User: The target is Toxin RelG, from unclassified Bacteroidales: MYNVIFSKKAEKMLNKLPNDYYRLIKRHISSLEQNPRPFGYCKLVGSDDKYRIRTGDYRVVYSIKDDVLTVKVIKIDHRSEVYRV

The starting binder is a nanobody, numbered sequentially along its chain: QVQLVESGGGLVQAGGSLRLSCAASGSLDTIYVMGWYRQAPGKQRELVAAILTNGRIRYADSVKGRFTLSRDNAKNTVYLQMNSLKPEDTAVYYCNVWDIEDYWGQGTQVTVSS

Predicted starting complex, target first:
Amino acid sequence: MYNVIFSKKAEKMLNKLPNDYYRLIKRHISSLEQNPRPFGYCKLVGSDDKYRIRTGDYRVVYSIKDDVLTVKVIKIDHRSEVYRV
Amino acid sequence: QVQLVESGGGLVQAGGSLRLSCAASGSLDTIYVMGWYRQAPGKQRELVAAILTNGRIRYADSVKGRFTLSRDNAKNTVYLQMNSLKPEDTAVYYCNVWDIEDYWGQGTQVTVSS
Repeated sequence: MYNVIFSKKAEKMLNKLPNDYYRLIKRHISSLEQNPRPFGYCKLVGSDDKYRIRTGDYRVVYSIKDDVLTVKVIKIDHRSEVYRV
Repeated sequence: QVQLVESGGGLVQAGGSLRLSCAASGSLDTIYVMGWYRQAPGKQRELVAAILTNGRIRYADSVKGRFTLSRDNAKNTVYLQMNSLKPEDTAVYYCNVWDIEDYWGQGTQVTVSS
């Protein structure tokens, strides 16, 4: 079972979400504790350890370190934004 | 962006002890994982010990009971106390900080002679 932690940026965005999206995204993020590579995940281009999942109109970018059973949510972006790392 | 300063490696007889330290500086997020990996010649790099974000410590089975990892939060420094050293502990030991990116030290050689 993986431990899920949040970057400062991700935490701030999570706190700004409308209630419906907050609940949906929290549920999706909590499921990463059980399976950090769920159906529909994508590995980010140019990265060895960064992944994304889509939750409604949002993308959740996260990284995985299996050796310590930990997932770090890096950022949460609205789908319409151009992705830049 | 993140700099790691390692120290404490060297040559020691079997049964002896060494203490490794690693100080992290730079632009770290509030929450990160810090610890030690090692790589012996011809082998893959393996986890030795890491302090998780909840404060729990994960050890490789091969070092449990012999190695102790501790952290000084004020200095962003981890210490690996290695006791009852065996020749199979001979490796390059790498400090690792996992924040947004994965950061690695230059490595320090630990050699355990019989």

Model: All the structures and binding outcomes discussed here are computed predictions, not measurements.

User: Does Asp29Met strengthen the nanobody's binding to the target?

Model: No, predicted binding gets much weaker. Asp29, in CDR1, lies against the target's Ser7 and Lys8, hydrogen bonds to the Lys8 backbone and forms a salt bridge with Lys72. Methionine cannot supply that polar chemistry, and the mutant has no reliably modelled placement on the target. The starting design remains the incumbent.

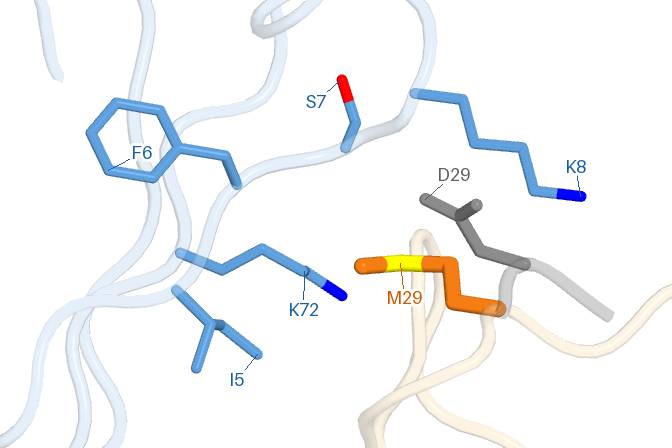
Asp29Met near the target's Ser7, Lys8 and Lys72, with the old side chain gray, the new one orange and target residues blue. Throughout, dashed lines are the polar contacts of just the one model drawn; the text goes by what most predictions agree on, which may be fewer bonds.

User: How does Asp102Asn look for binding?

Model: Poor; predicted binding deteriorates. Asp102, in CDR3, forms a salt bridge with the target's Lys65. Asparagine keeps a hydrogen bond there, and the binder's Tyr37 adds another, but these neutral contacts apparently do not make up for the lost charge. Asp102 stays.

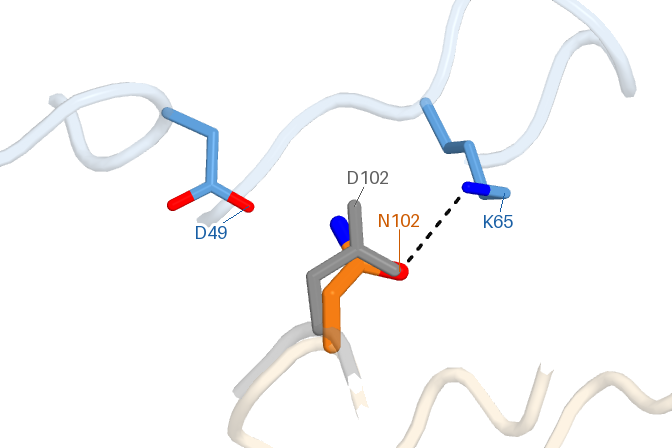
Asp102Asn with the target's Asp49 and Lys65.

User: What would you expect from Asp99Glu?

Model: Expect weaker binding. Asp99, in CDR3, pairs with the target's Lys72, whereas glutamate makes a backbone hydrogen bond in place of that salt bridge. The binder's Ile100 also loses its backbone hydrogen bond to the target's Lys50. The charge is unchanged, so the longer side chain probably fits badly. The incumbent stands.

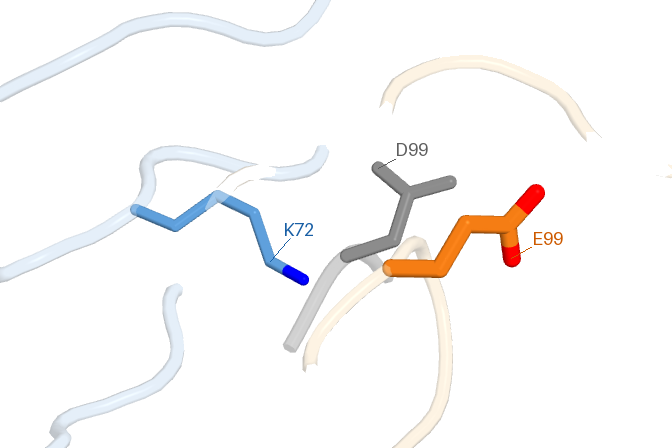
Asp99Glu beside the target's Lys72.

User: Real talk, is Leu52Ile bad news for binding?

Model: No, good news: predicted binding rises. Leu52, in CDR2, only grazes the target's Val68. Isoleucine rests against the target's Asn3, and the binder's Asp29 gains packing against Lys72. Branching closer to the backbone may suit this strand surface better. This mutant becomes the incumbent.

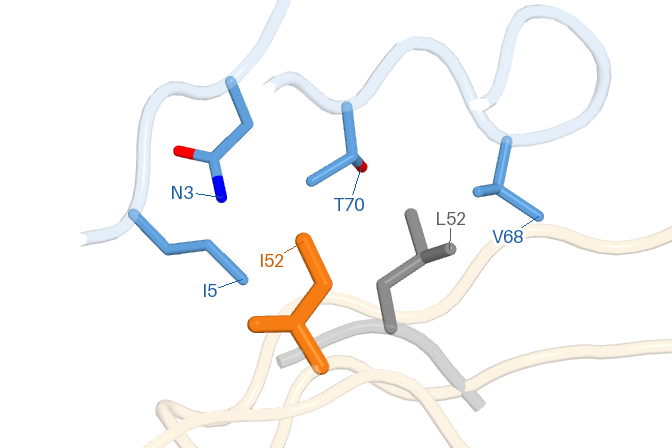
Leu52Ile among the target's Asn3, Ile5, Val68 and Thr70.

User: What happens to binding if we go on to Ile52Asp?

Model: It is predicted to weaken. Aspartate hydrogen bonds to the target's Asn3 where isoleucine packed against it. The binder's Val33 also loses contact with Val68, and its Asp29 no longer packs against Lys72. A compact hydrophobic group seems more useful here than a charged hydrogen bond partner, so Ile52 is kept.

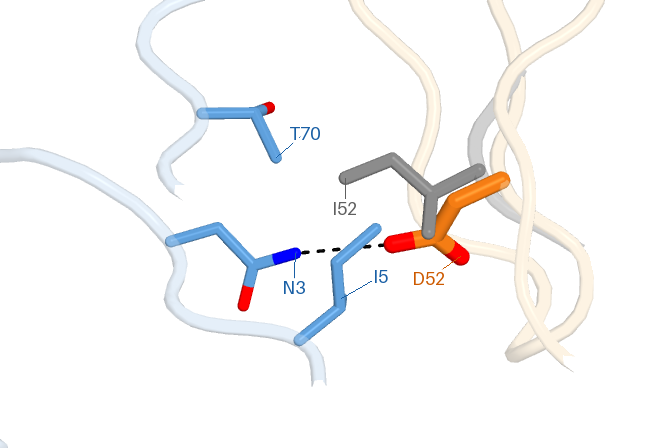
Ile52Asp with the target's Asn3, Ile5 and Thr70.

User: Pick the right word for the Trp98Thr mutant's binding: stronger or weaker?

Model: Weaker, and by a wide margin in the prediction. Trp98, in CDR3, spreads across the target's Ser63, Ile64, Lys65, Thr70, Val71 and Lys72. Threonine reaches only Lys65, with packing and a hydrogen bond. The nanobody shifts, and its Asp29 gains a salt bridge to Lys8 but loses its earlier hold on Ser7 and the Lys8 backbone. The broad ring probably anchors the binder, and it stays.

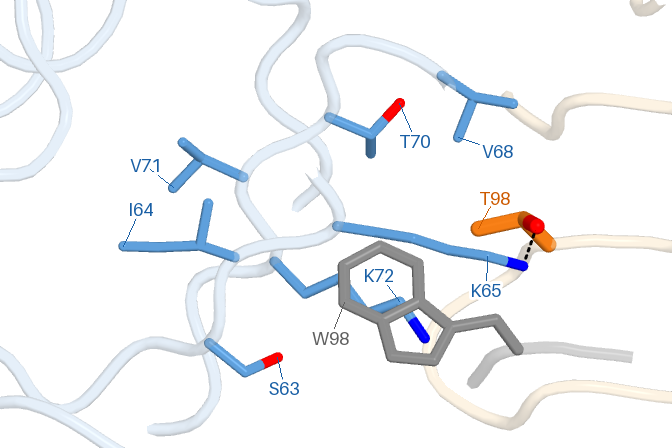
Trp98Thr against the target's Ser63, Ile64, Lys65, Val68, Thr70, Val71 and Lys72.

User: Does Ile31Gly strengthen binding?

Model: Yes, it strengthens predicted binding. Ile31, in CDR1, packs against the target's Ile5 and makes a backbone hydrogen bond to Lys72. Glycine gives up the packing, keeps the bond and adds a backbone-to-backbone hydrogen bond with the target's Phe6. The binder's Thr30 now bonds to the backbone of Phe6 and Lys8, and its Ile52 reaches Val68.

Removing the side chain probably lets the loop settle along the target's strand, outweighing the loss of salt bridges from the binder's Glu101 to Lys50 and Asp102 to Lys65. The new incumbent carries Gly31 and Ile52.

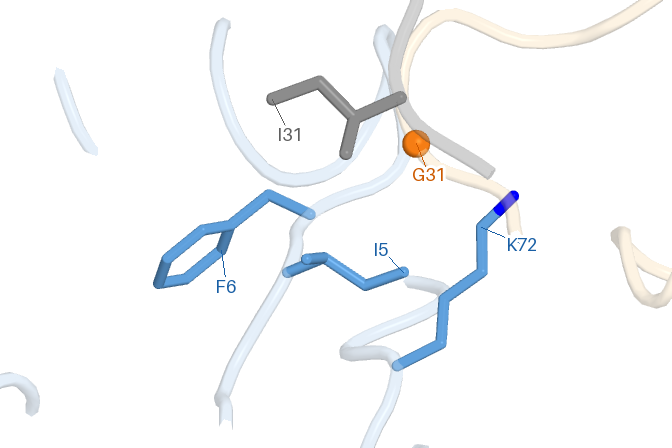
Ile31Gly beside the target's Ile5, Phe6 and Lys72.

User: How does Asp29Thr look?

Model: Very poor; predicted binding falls sharply. Threonine hydrogen bonds to the target's Lys72 but lacks aspartate's salt bridge and its contacts with Ser7 and the Lys8 backbone. The binder's Thr30 and Gly31 also lose bonds to the backbone of Lys8 and Phe6, respectively, suggesting that aspartate helps position the whole loop. The incumbent is unchanged.

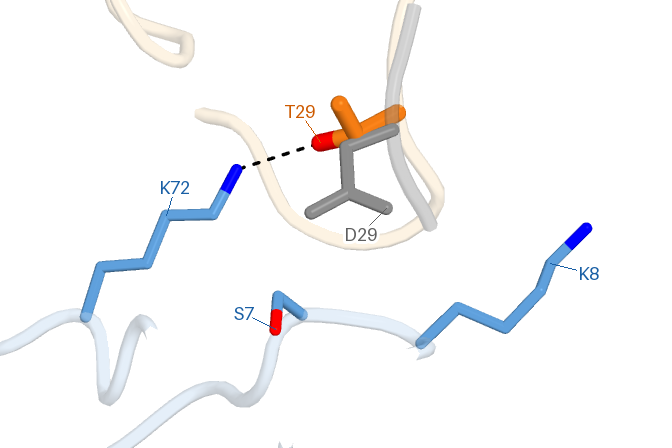
Asp29Thr near the target's Ser7, Lys8 and Lys72.

User: What would you expect if Asp29Asn were applied instead?

Model: Expect much weaker binding. Asparagine preserves the contact with the target's Ser7 and the hydrogen bond to the Lys8 backbone, but not the salt bridge to Lys72. The binder's Thr30 loses its own bond to the Lys8 backbone too. Since the two side chains are so similar in shape, the negative charge is the likely requirement. Asp29 is retained.

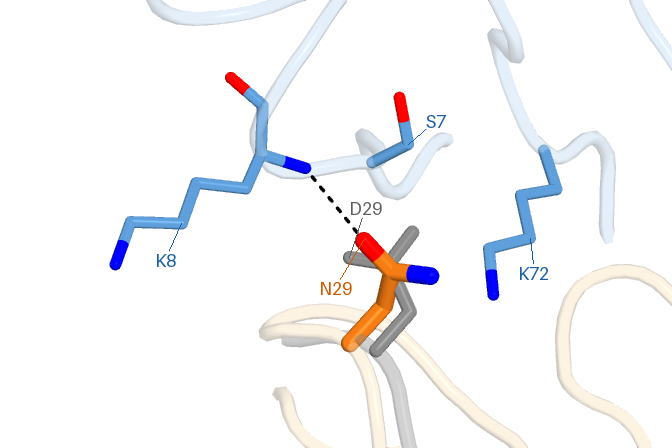
Asp29Asn with the target's Ser7, Lys8 and Lys72.

User: Is Ile100Asp bad news for binding?

Model: No, it's neutral news in the prediction. Ile100, in CDR3, only brushes the target's Lys50, Lys72 and Ile74. Aspartate sits against Ile74 without forming a salt bridge to either lysine. Elsewhere, the binder's Asp102 regains its bridge to Lys65, while its Gly31 loses the bond to Phe6. Position 100 seems peripheral, and the incumbent keeps isoleucine.

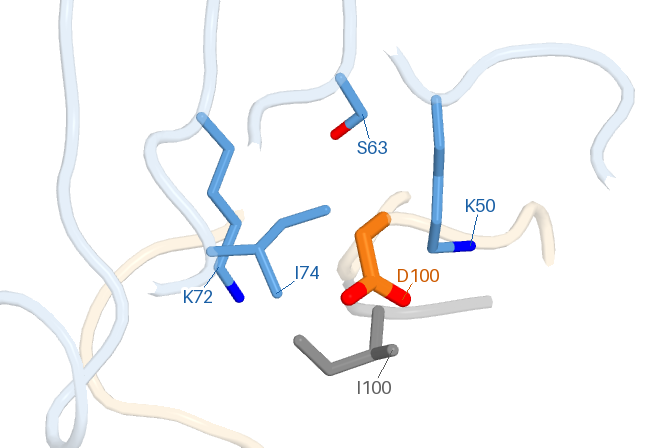
Ile100Asp among the target's Lys50, Ser63, Lys72 and Ile74.

User: What happens with Asn54Gly?

Model: Predicted binding gets far weaker. Asn54, in CDR2, hydrogen bonds to the target's Asn3, while glycine makes no lasting contact. Nearby, the binder's Ala50 comes away from Val68 and its Ile52 from Ile5. Losing the bond and making the backbone more flexible may together loosen CDR2. The replacement is dropped.

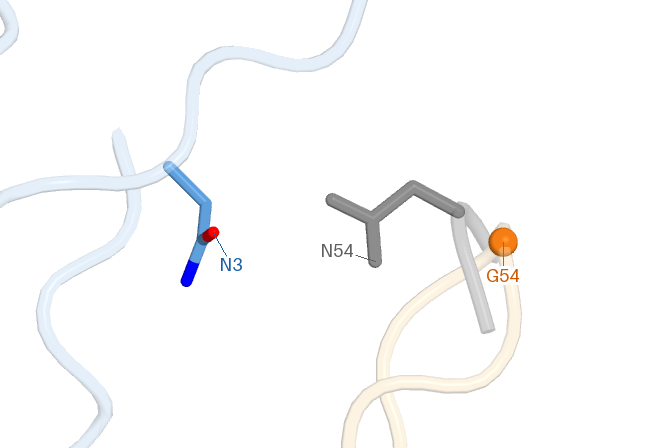
Asn54Gly next to the target's Asn3.

User: Stronger or weaker for Ala50Pro?

Model: Much weaker, as modelled. The binder's Ala50, in CDR2, touches the target's Val68, and proline does too. However, the binder's Ile52 loses both Ile5 and Val68, and its Tyr37 no longer hydrogen bonds to Lys65. Proline restricts the backbone and lacks an amide hydrogen, so it may distort the strand that presents Ile52. Alanine stays.

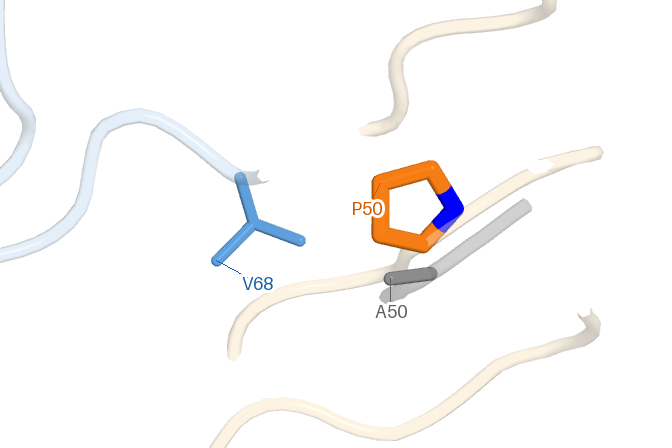
Ala50Pro against the target's Val68.

User: Does Ile100Thr strengthen binding?

Model: No, predicted binding stays about the same. Threonine packs against the target's Ser63 and Ile74, where isoleucine has only glancing contacts. The binder's Asp102 recovers its salt bridge to Lys65, but its Ala50 and Ile52 lose Val68. As with aspartate, the side chain at this position seems to matter little. The incumbent holds.

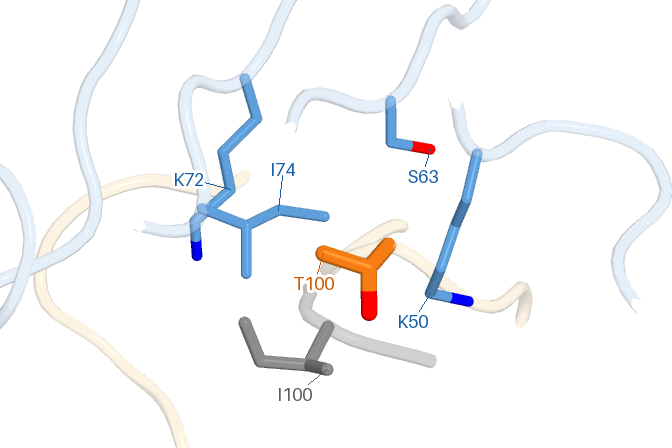
Ile100Thr with the target's Lys50, Ser63, Lys72 and Ile74.

User: How does Gly31Asn look for binding?

Model: Poor; computed binding declines. Asparagine packs against the target's Ile5, keeps the backbone bond to Lys72 and hydrogen bonds to the Phe6 backbone, though without glycine's backbone-to-backbone pairing. The binder's Thr30 loses its contacts with Phe6 and Lys8, and restored salt bridges from its Glu101 and Asp102 do not compensate. Like isoleucine, asparagine probably keeps the loop from lying close to the strand. Gly31 remains.

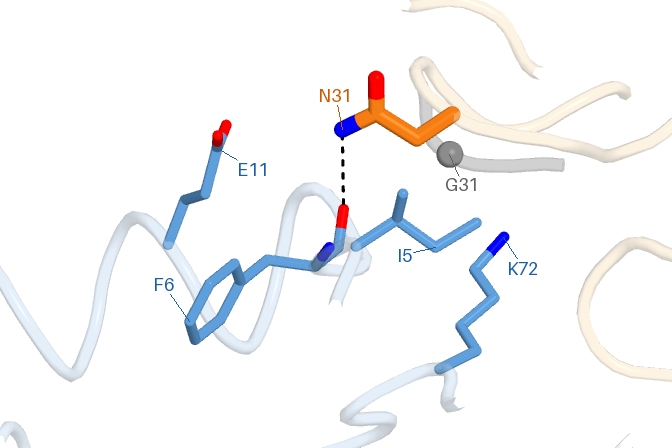
Gly31Asn near the target's Ile5, Phe6, Glu11 and Lys72.

User: What would you expect from Asp29His?

Model: Expect a large drop in binding. Histidine finds no stable partner, forfeiting aspartate's contacts with the target's Ser7, Lys8 and Lys72. The binder's Thr30 and Gly31 also lose their bonds to the Phe6 backbone. Like methionine, threonine and asparagine, histidine lacks the negative charge that appears to secure this loop. The incumbent keeps Asp29.

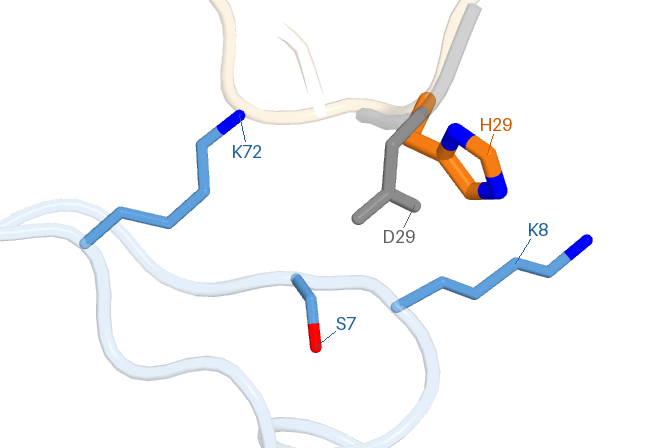
Asp29His beside the target's Ser7, Lys8 and Lys72.

User: Real talk, is Ile52Phe bad news?

Model: Yes, predicted binding suffers badly. In the incumbent, Ile52 fits against the target's Asn3, Ile5 and Val68. Phenylalanine contacts Thr70 instead, while the binder's Val33 loses Val68 and Thr70, and its Thr30 loses the bond to Phe6. The ring is probably too bulky to let its neighbours settle, so it is not adopted.

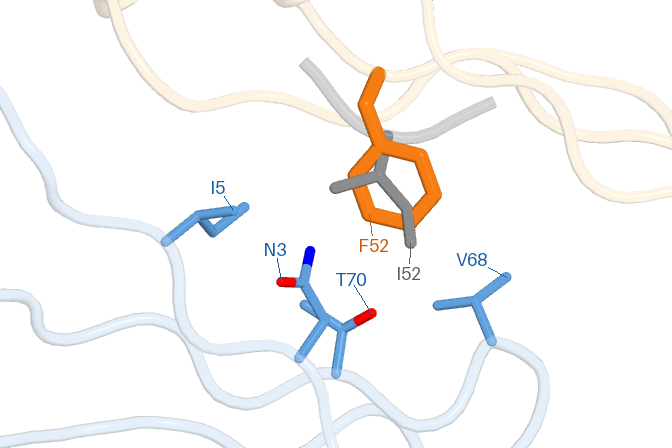
Ile52Phe among the target's Asn3, Ile5, Val68 and Thr70.

User: What happens to binding if we go with Ile52Met?

Model: It is predicted to get much weaker. Methionine keeps the target's Asn3 and reaches Thr70, but misses Ile5 and Val68. The binder's Ala50 also loses Val68, and its Thr30 loses the bond to Phe6. Taken with leucine and phenylalanine, this suggests that hydrophobicity is not enough and that isoleucine's compact, branched shape matters. The incumbent stands.

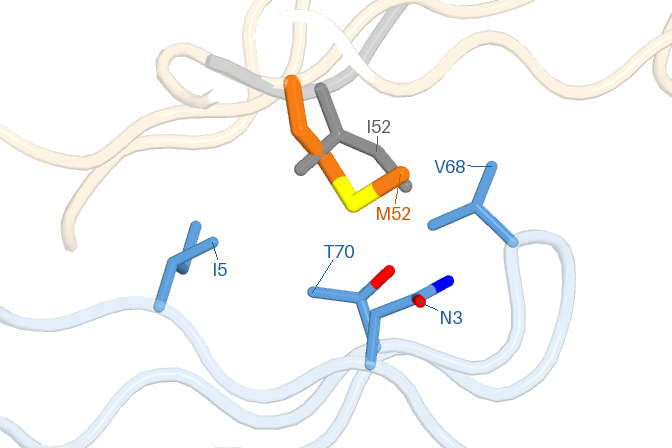
Ile52Met with the target's Asn3, Ile5, Val68 and Thr70.

User: Which design is best overall, and what does this target want from a binder?

Model: The best carries Ile31Gly and Leu52Ile. It is predicted to bind far better than the starting nanobody, with a confidently modelled interface.

Its sequence is: QVQLVESGGGLVQAGGSLRLSCAASGSLDTGYVMGWYRQAPGKQRELVAAIITNGRIRYADSVKGRFTLSRDNAKNTVYLQMNSLKPEDTAVYYCNVWDIEDYWGQGTQVTVSS

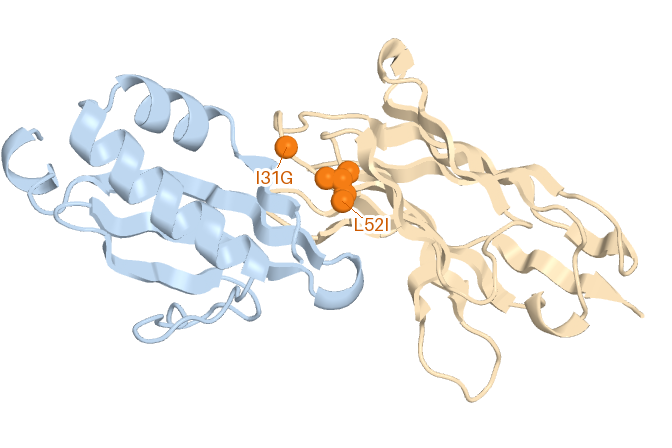
The final complex, with the target pale blue, the binder pale orange and the side chains that differ from the start as orange spheres.

In CDR1, the predictions favor aspartate at 29 to pair with the target's Lys72, and glycine at 31, which appears to let the loop hydrogen bond along the backbone of Phe6 and Lys8. In CDR2, they favor alanine at 50 against the target's Val68, isoleucine at 52 against Asn3, Ile5 and Val68, and asparagine at 54 to bond with Asn3. In CDR3, they favor tryptophan's broad ring at 98 and a short acidic side chain at 99, again for Lys72. Aspartate is also preferred to asparagine at 102, although its salt bridge is absent from the final model. Position 100 tolerates isoleucine, aspartate or threonine.

The binder's Val33, Tyr37, Leu47 and Arg58 contact the target between Lys65 and Thr70, and its Arg56 bonds to Asn3, but none is varied here, so their preferences are unknown.

The predictions argue against removing the charge at 29, adding a side chain at 31, putting proline at 50 or glycine at 54, shrinking 98, lengthening 99, or using an acidic, aromatic or long flexible residue at 52. Regaining salt bridges from Glu101 or Asp102 does not appear to make up for disturbing the close fit of CDR1 and CDR2.